Designing a nanobody against a bacterial four helix bundle protein

The target was a bacterial four helix bundle protein with this sequence: MERKNINRGFKKLRVWQDSVSLYVMASDIFVIFPYVLRKTASQAIDSAHSVSRNIAEGYCRRSIKEYLNLLNIALGSCGEFYSCYESFKQAGQINSEQYEKLDQLHYKVENGLISLIKSLQKKLRNGEWEETFELE

The starting nanobody, numbered sequentially rather than by an antibody scheme, was: QVQLVESGGGLVQPGGRLRLSCAASGFTSNPYVMQWYRQSPGTERELVAAILKSGSTTDYGDSVKGRFTISRDNAKTTVYLEMNSLKPEDTATYYCSAWNQGRYYWGRGTQVTVSS

A model of the two together, with the target as the first chain:
């Protein structure tokens, strides 16, 4: 059964789709960390997940200013995640192949976020945003 | 190529002690985590103790806390397990493990038997 409404429109955003893929990749790589590093792995996975969560939340807020605010938080989570896997690489906790897979997808997500933010900032300047549900 | 070689296992009476060693070779630098696991027939492998490269961060399974001590010598790339107050339920094959660069490495194991 396919269920659609205006609030589920974030599912069509490429940046959201890519951020979910980043979360899946992070989960696959970090879930096998030794138990002594469970908290570290969990926090890193959560930071990746936070990107997609904030994109979706911002999309559903209806106010363009609130949407931009949540996307800025998502961009911050993107930076946090980069710091996590960069640190893991420097510590010898992930190998070069794992690092490159993460970094390629992360870079795509980060640039997608920046592009979306710039697009919305232009709409805000031009008054091109509808904050109420249309009737008919 | 990576090798992990355990030694120090054997037969001991309840209340006795043993010291296990695991010499690691083939790593370009010291493994980030070194660990001891154990397994009895018919059970799943369980974590006994883990130690990070720094040597100051350790973790222990609940059943061995206060009785077992893990340590490592990074100059020799070797991890140790001091086993005190041994009980029959500690009888198992003890496996050395290293985790580094996103990969696990395992030794062949050494048998510890605690019985009268």
């Amino acid at each position: 059964m396919e269920r659609k409404n205006i609030n589920r429109g974030f599912k069509k955003l490429r940046v959201w789709q890519d951020s979910v893929s980043l979360y899946v990749m992070a989960s696959d790589i970090f879930v096998i960390f030794p138990y002594v590093l469970r908290k570290t792995a969990s926090q890193a996975i959560d930071s990746a997940h936070s990107v997609s969560r904030n994109i979706a939340e911002g999309y559903c807020r209806r106010s363009i200013k609130e949407y931009l605010n949540l996307l800025n938080i998502a961009l911050g989570s993107c930076g946090e995640f980069y710091s996590c896997y960069e640190s893991f690489k420097q510590a010898g906790q992930i190998n070069s192949e794992q690092y490159e897979k993460l970094d390629q997808l992360h870079y795509k997500v980060e640039n997608g976020l920046i592009s979306l933010i710039k697009s919305l900032q232009k709409k805000l300047r031009n008054g091109e945003w509808e904050e109420t549900f249309e009737l008919e | 190529q990576v090798q992990l070689v355990e030694s120090g296992g054997g037969l001991v009476q309840p209340g006795g002690r043993l010291r296990l060693s695991c010499a690691a070779s083939g790593f370009t630098s010291n493994p980030y985590v070194m660990q001891w696991y154990r397994q009895s027939p018919g059970t799943e492998r369980e974590l006994v103790a883990a130690i990070l490269k720094s040597g100051s961060t350790t973790d222990y399974g609940d059943s061995v806390k206060g009785r077992f001590t893990i340590s490592r010598d990074n100059a020799k790339t070797t991890v140790y397990l001091e086993m005190n107050s041994l009980k029959p339920e500690d009888t198992a094959t003890y496996y050395c493990s290293a985790w580094n660069q996103g990969r696990y490495y395992w030794g062949r194991g050494t048998q510890v038997t605690v019985s009268s």

Every structure and binding outcome here was predicted by computer, and none was measured.

In the first round, mutating the binder's glycine 102 to glutamate decreased its predicted affinity. This CDR3 glycine had made a backbone-to-backbone hydrogen bond with the target's Gln93. Glutamate lost that bond and brought a negative charge near the target's Glu97, probably an unwelcome neighbour. The starting design remained the current lead.

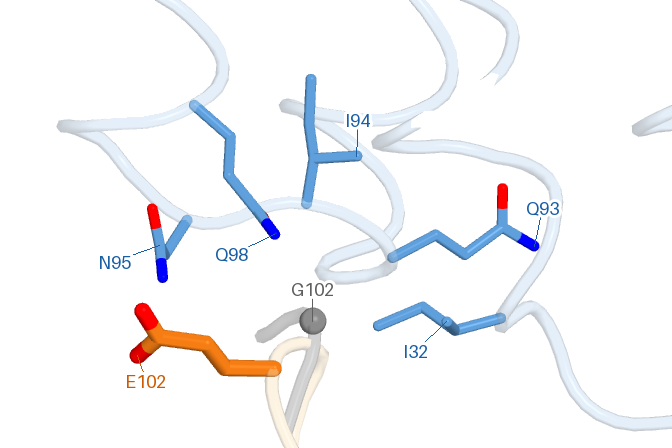
Glycine 102 to glutamate near the target's Gln93 and Asn95, with the old side chain gray, the new one orange and target residues blue. Throughout, dashed lines are the polar contacts of just the one model drawn; the description keeps to bonds found in a majority of the models.

Applied to the current lead, tyrosine 104 to isoleucine strongly disfavored predicted binding and was dropped. The CDR3 tyrosine had rested against Ile32 and Pro34 in a target loop and hydrogen-bonded to the Ile32 backbone. With isoleucine, no reliable complex emerged, suggesting that a branched aliphatic chain could not replace the flat ring.

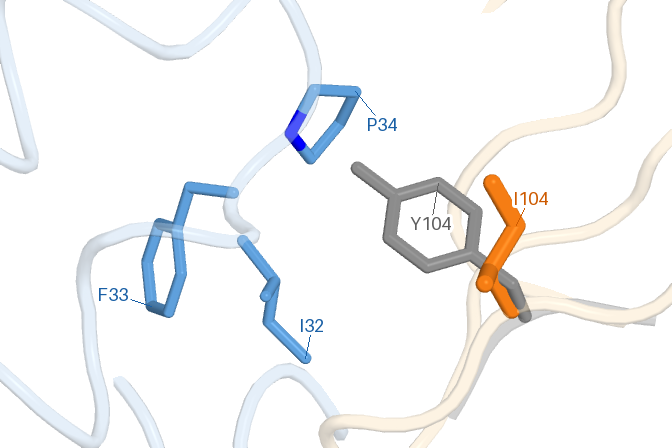
Tyrosine 104 to isoleucine beside the target's Ile32, Phe33 and Pro34.

Carrying valine 33 to glutamate in CDR1 and asparagine 100 to aspartate in CDR3, the binder was severely impaired in predicted binding. The valine had nestled against the target's Pro34 and Val36, while the asparagine only grazed its Gly92. The rejected variant could not be placed with confidence. Charge in the valine's greasy niche was the likelier problem, but neither mutation was tested alone.

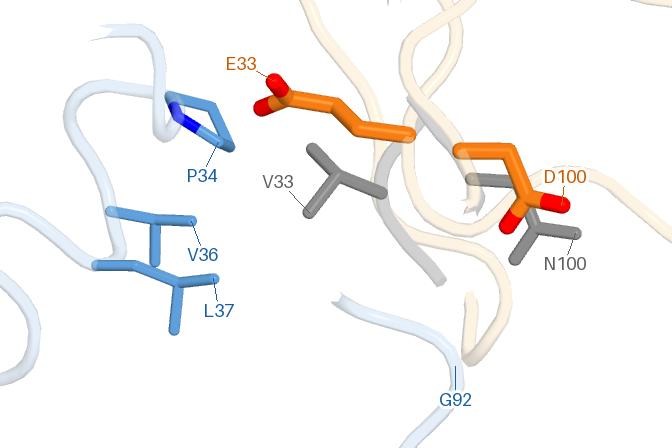
Valine 33 to glutamate and asparagine 100 to aspartate, with the target's Pro34, Val36 and Gly92.

Next, alanine 50 to glutamate and aspartate 59 to phenylalanine, both in CDR2, made the nanobody a better binder in the model. Alanine had touched only the target's Val36, whereas glutamate reached Pro34 and Tyr35 and hydrogen-bonded to the Tyr35 backbone. Phenylalanine kept aspartate's contact with Tyr35, now ring against ring, and gave up Val36, which the binder's Thr57 picked up. Either mutation could have helped, and the pair became the current lead.

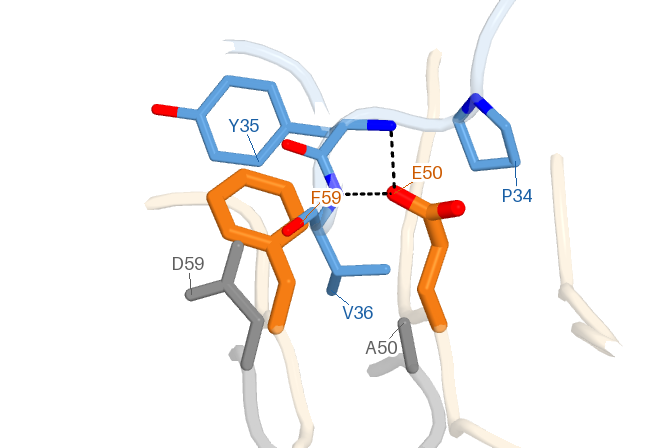
Alanine 50 to glutamate and aspartate 59 to phenylalanine, with the target's Pro34, Tyr35 and Val36.

Introducing tryptophan 99 to leucine and arginine 103 to threonine into CDR3 sharply decreased predicted affinity and left no dependable pose. The tryptophan had bridged two target loops, touching Phe33, Pro34, Leu37 and Gln93, while the arginine merely brushed Asn95 and Glu97. Losing the ring seemed the more probable cause, and neither mutation was kept.

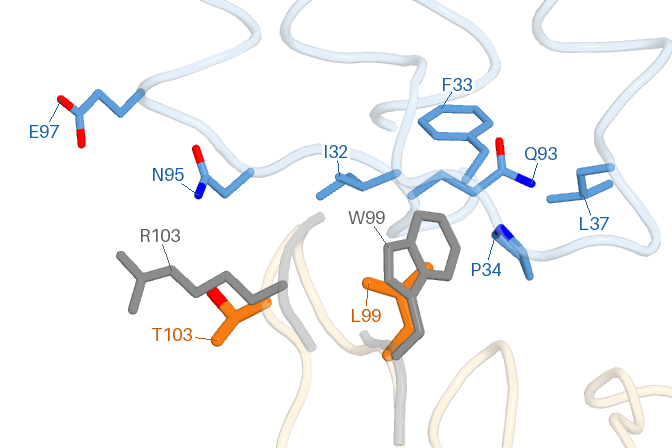
Tryptophan 99 to leucine and arginine 103 to threonine, with the target's Phe33, Pro34, Gln93 and Glu97.

Glutamine 35 to leucine in CDR1, together with phenylalanine 59 to isoleucine, was about neutral for predicted binding, so the current lead stood. Binder position 35 hardly reached the target's Pro34 either way. Isoleucine held on to the target's Tyr35 and added Val36, suggesting that a nonpolar side chain could serve there without being aromatic.

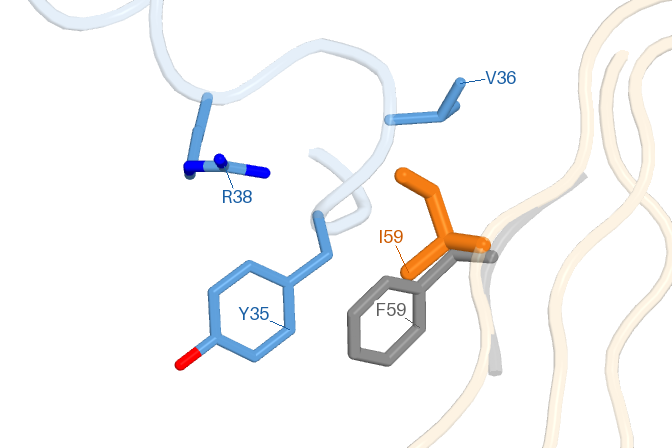
Phenylalanine 59 to isoleucine beside the target's Tyr35 and Val36.

With tryptophan 99 to phenylalanine and asparagine 100 to glutamine, the binder improved in predicted binding and became the current lead. The smaller ring let go of the target's Leu37 but kept Phe33, Pro34 and Gln93, and the binder's Tyr104 regained a lapsed contact with Pro34. Position 100 still only skimmed the target's Gly92. A better-fitting ring was plausible, though this round could not separate the mutations.

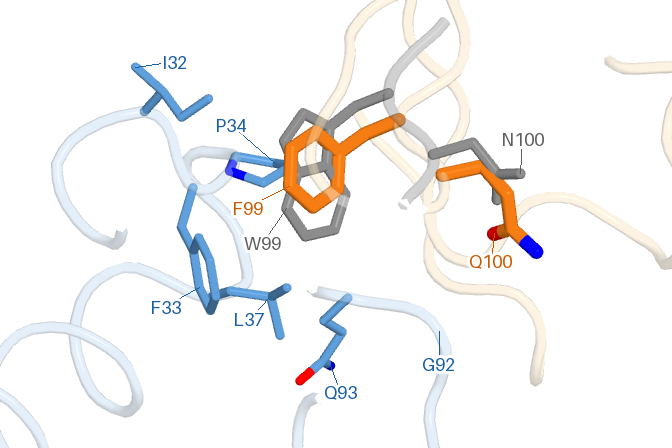
Tryptophan 99 to phenylalanine and asparagine 100 to glutamine, with the target's Phe33, Pro34, Gly92 and Gln93.

Relative to that lead, arginine 103 to glutamine gave a roughly equivalent predicted binder and was not adopted. Neither side chain held a lasting contact with the target, so the positive charge appeared dispensable. The binder's framework Leu47 slipped off the target's Tyr35 at no evident cost.

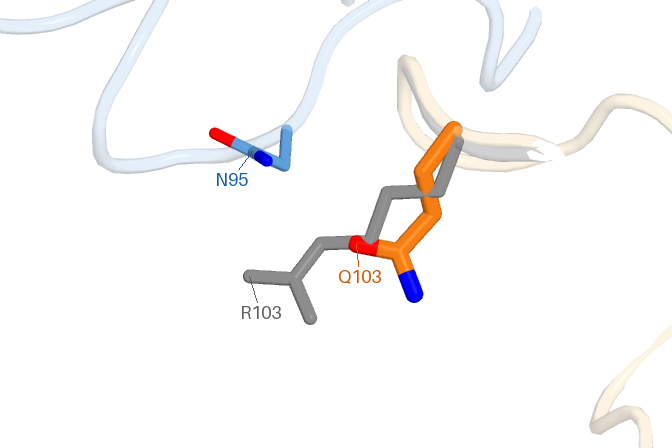
Arginine 103 to glutamine near the target's Asn95.

Introducing threonine 58 to serine in CDR2 and glycine 102 to threonine greatly decreased predicted affinity, and both were discarded. Thr58 had scarcely met the target's Val36, whereas Gly102 supplied the backbone bond to its Gln93. No trustworthy structure was obtained, but a branched side chain may have hindered that close backbone approach.

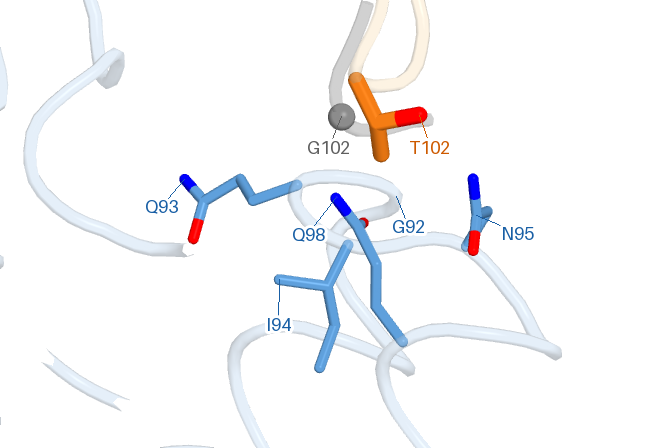
Glycine 102 to threonine beside the target's Gly92, Gln93 and Ile94.

Applied on its own, tyrosine 32 to threonine in CDR1 favored predicted binding and was carried into the current lead. Tyrosine had leaned on the target's Leu37, Ala91 and Gln93, while threonine touched only Gln93. The lost contacts did not explain the gain, although the bulky ring may have been crowding this spot.

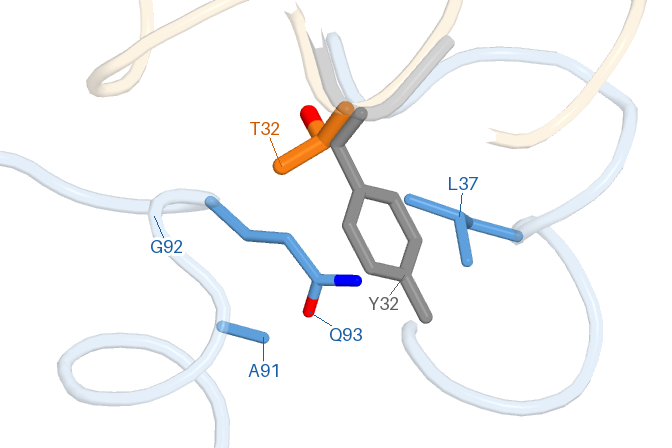
Tyrosine 32 to threonine, with the target's Leu37, Ala91 and Gln93.

Carrying phenylalanine 99 back to tryptophan, the binder was heavily impaired in predicted binding. Tryptophan reached the target's Leu37 again, but the binder's Thr32 lost Gln93, its Val33 lost Leu37 and its Tyr104 lost Pro34. The larger ring seemed to displace its neighbours. Phenylalanine stayed, and this single mutation showed that the model preferred it in this background.

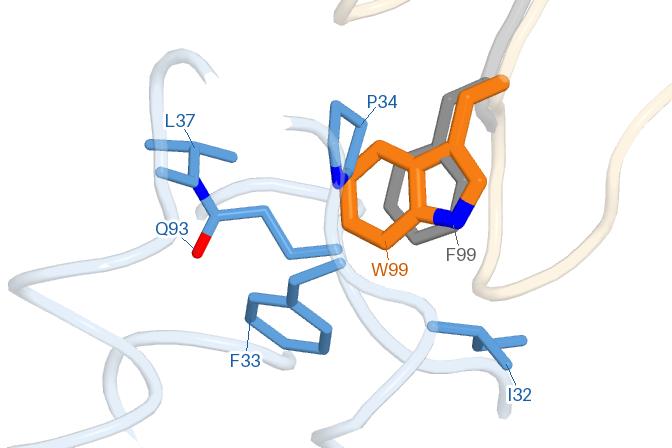
Phenylalanine 99 to tryptophan among the target's Phe33, Pro34, Leu37 and Gln93.

Against the current lead, glutamate 50 to methionine with glycine 102 to histidine made a much poorer predicted binder, which was set aside. Methionine covered the target's Pro34, Tyr35 and Val36 but could not supply the hydrogen bonds that glutamate was by then making to the Tyr35 and Val36 backbone. Histidine kept the bond to the target's Gln93, gained hydrogen bonds to Gln98 and the Ile29 backbone, and touched Ile32, Phe33 and Ile94. Those additions evidently did not compensate for the lost bonds or for possible crowding.

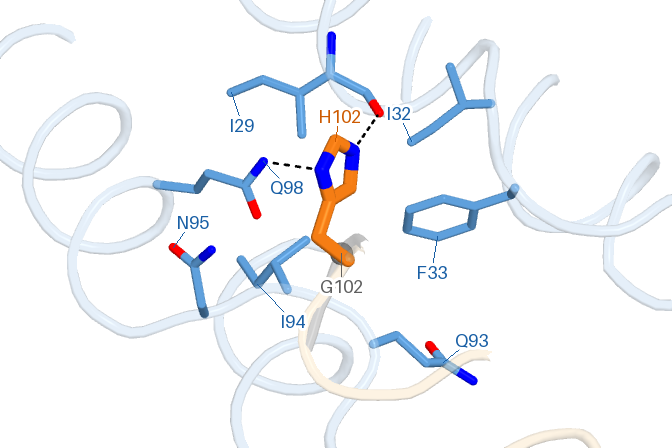
Glycine 102 to histidine among the target's Ile29, Ile32, Gln93 and Gln98.

Introducing phenylalanine 99 to tyrosine alongside glycine 102 to histidine decreased predicted affinity, and neither was retained. Tyrosine hydrogen-bonded to the target's Gln93 backbone but lost Phe33. Histidine again reached Ile29, Ile32 and Gln98, this time without glycine's backbone bond to Gln93. The new polar contacts apparently made a poor trade for the old ones.

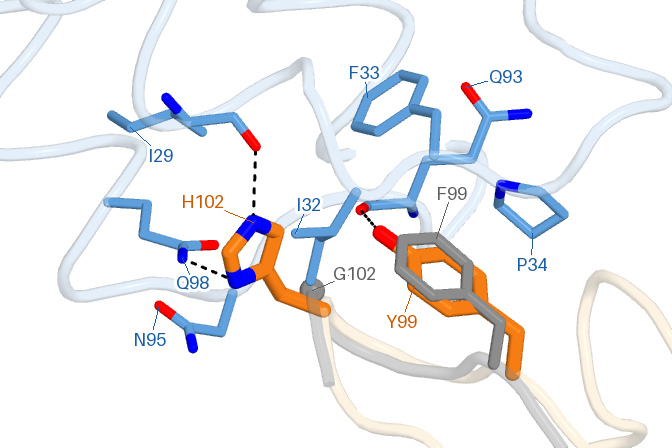
Phenylalanine 99 to tyrosine and glycine 102 to histidine, with the target's Ile29, Phe33, Gln93 and Gln98.

Applied to the current lead, glutamate 50 to alanine and phenylalanine 59 to aspartate disfavored predicted binding. These restored starting residues touched only the target's Val36, giving up the backbone hydrogen bonds and the contacts with Pro34 and Tyr35. Glu50 and Phe59 stayed, supported again as a pair.

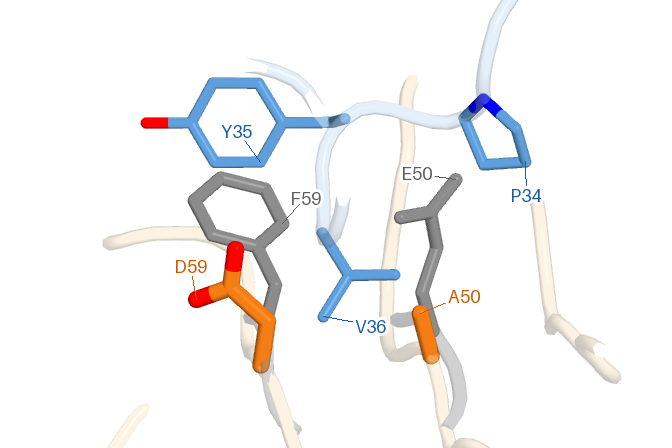
Glutamate 50 to alanine and phenylalanine 59 to aspartate, with the target's Pro34, Tyr35 and Val36.

Carrying threonine 32 to isoleucine, the binder was essentially unchanged in predicted binding, and threonine was kept. Both side chains lay against the target's Gln93, so compact size seemed to matter more than the hydroxyl group.

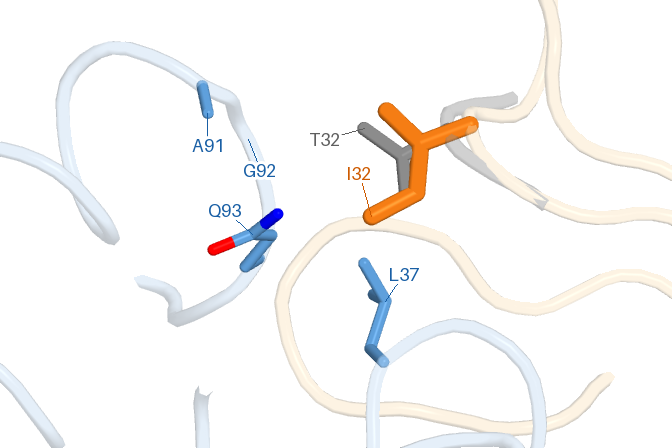
Threonine 32 to isoleucine near the target's Ala91 and Gln93.

Phenylalanine 59 to aspartate with tyrosine 104 to histidine made a far poorer predicted binder, and the current lead was retained. Aspartate still met the target's Tyr35, but the binder's Glu50 lost Pro34 and its bond to the Tyr35 backbone. Histidine preserved the Pro34 contact and the hydrogen bond to the target's Ile32 backbone, yet no longer packed against Ile32. Reduced nonpolar surface at either site could have been responsible.

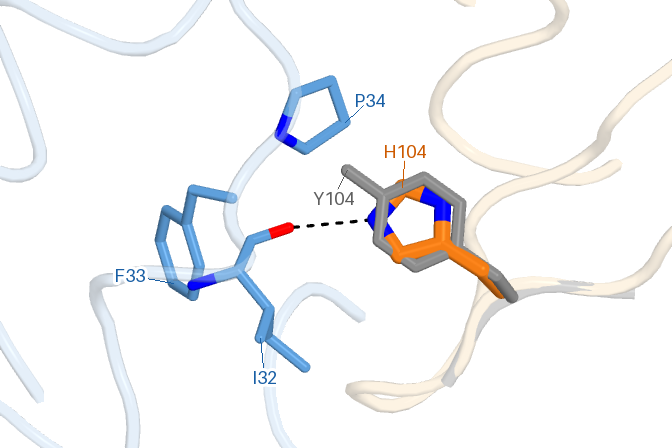
Tyrosine 104 to histidine beside the target's Ile32 and Pro34.

Introducing glutamate 50 to aspartate and tyrosine 104 to phenylalanine left predicted affinity about the same, so neither was adopted. Aspartate still hydrogen-bonded to the backbone of the target's Tyr35 and Val36, though its packing shifted from Pro34 and Tyr35 to Val36. Phenylalanine lacked tyrosine's hydrogen bond but stayed against the target's Ile32 and Pro34, and the binder's Thr32 gained a hydrogen bond to Gln93. The carboxylate at 50 and the ring at 104 looked like the important features.

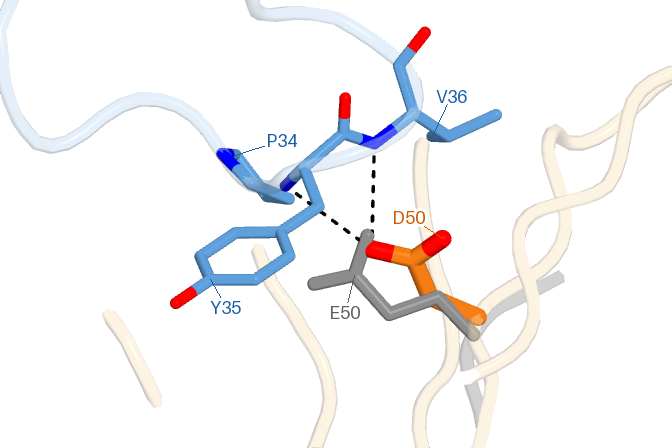
Glutamate 50 to aspartate beside the target's Pro34, Tyr35 and Val36.

Applied together, threonine 32 to serine and phenylalanine 99 to asparagine strongly disfavored predicted binding and yielded no credible pose. Threonine had touched the target's Gln93, and phenylalanine had covered its Phe33, Pro34 and Gln93. A small polar amide probably could not fill the ring's place, although serine may have contributed. Both were rejected.

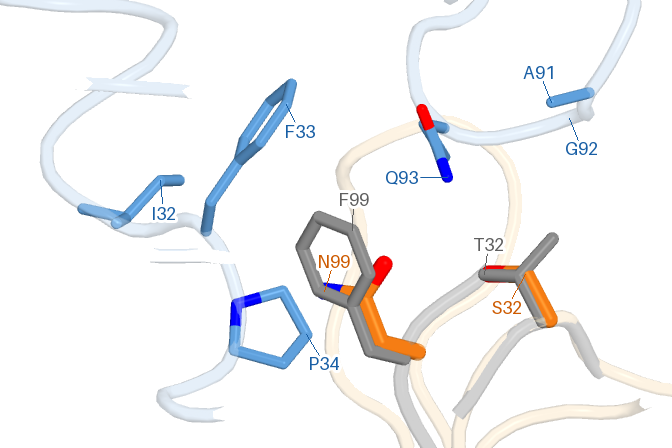
Threonine 32 to serine and phenylalanine 99 to asparagine, with the target's Phe33, Pro34 and Gln93.

The best design overall therefore combined tyrosine 32 to threonine, alanine 50 to glutamate, aspartate 59 to phenylalanine, tryptophan 99 to phenylalanine and asparagine 100 to glutamine. It was predicted to bind far better than the start, with a confidently modelled interface. Its sequence was: QVQLVESGGGLVQPGGRLRLSCAASGFTSNPTVMQWYRQSPGTERELVAEILKSGSTTFYGDSVKGRFTISRDNAKTTVYLEMNSLKPEDTATYYCSAFQQGRYYWGRGTQVTVSS

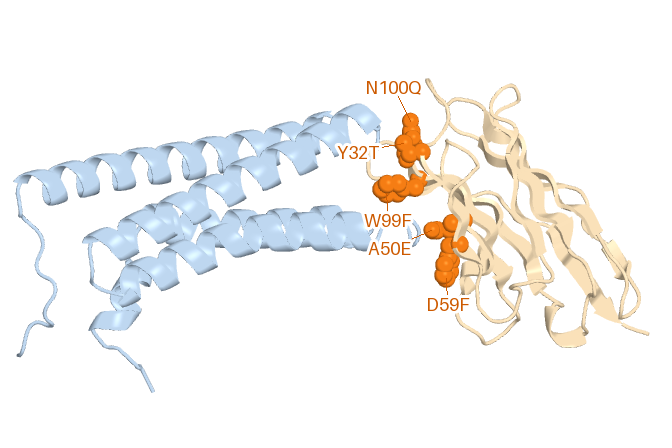
The whole final complex, with the target pale blue, the binder pale orange and the side chains that differ from the start as orange spheres.

The predictions favored a binder that gripped two target loops, Ile32 to Leu37 and Gly92 to Asn95, through nonpolar packing and hydrogen bonds to their backbone. On the binder, they favored phenylalanine at 99 between the loops, tyrosine or phenylalanine at 104, and valine at 33 against the target's Pro34, Val36 and Leu37. They also favored a carboxylate at 50 facing the backbone of the target's Tyr35 and Val36, a nonpolar side chain at 59, and a compact threonine or isoleucine at 32. Glycine was preferred at 102, where it joined Gln101 in pairing backbones with the second loop.

The choices to avoid, several of them tested only in pairs, were a side chain at 102, a charge at 33 or 59, a nonpolar residue at 50, a bulky ring at 32, and isoleucine or histidine at 104. At 99, the predictions disfavored both a larger ring and the loss of the ring, and across the interface extra contacts did not reliably mean better predicted binding.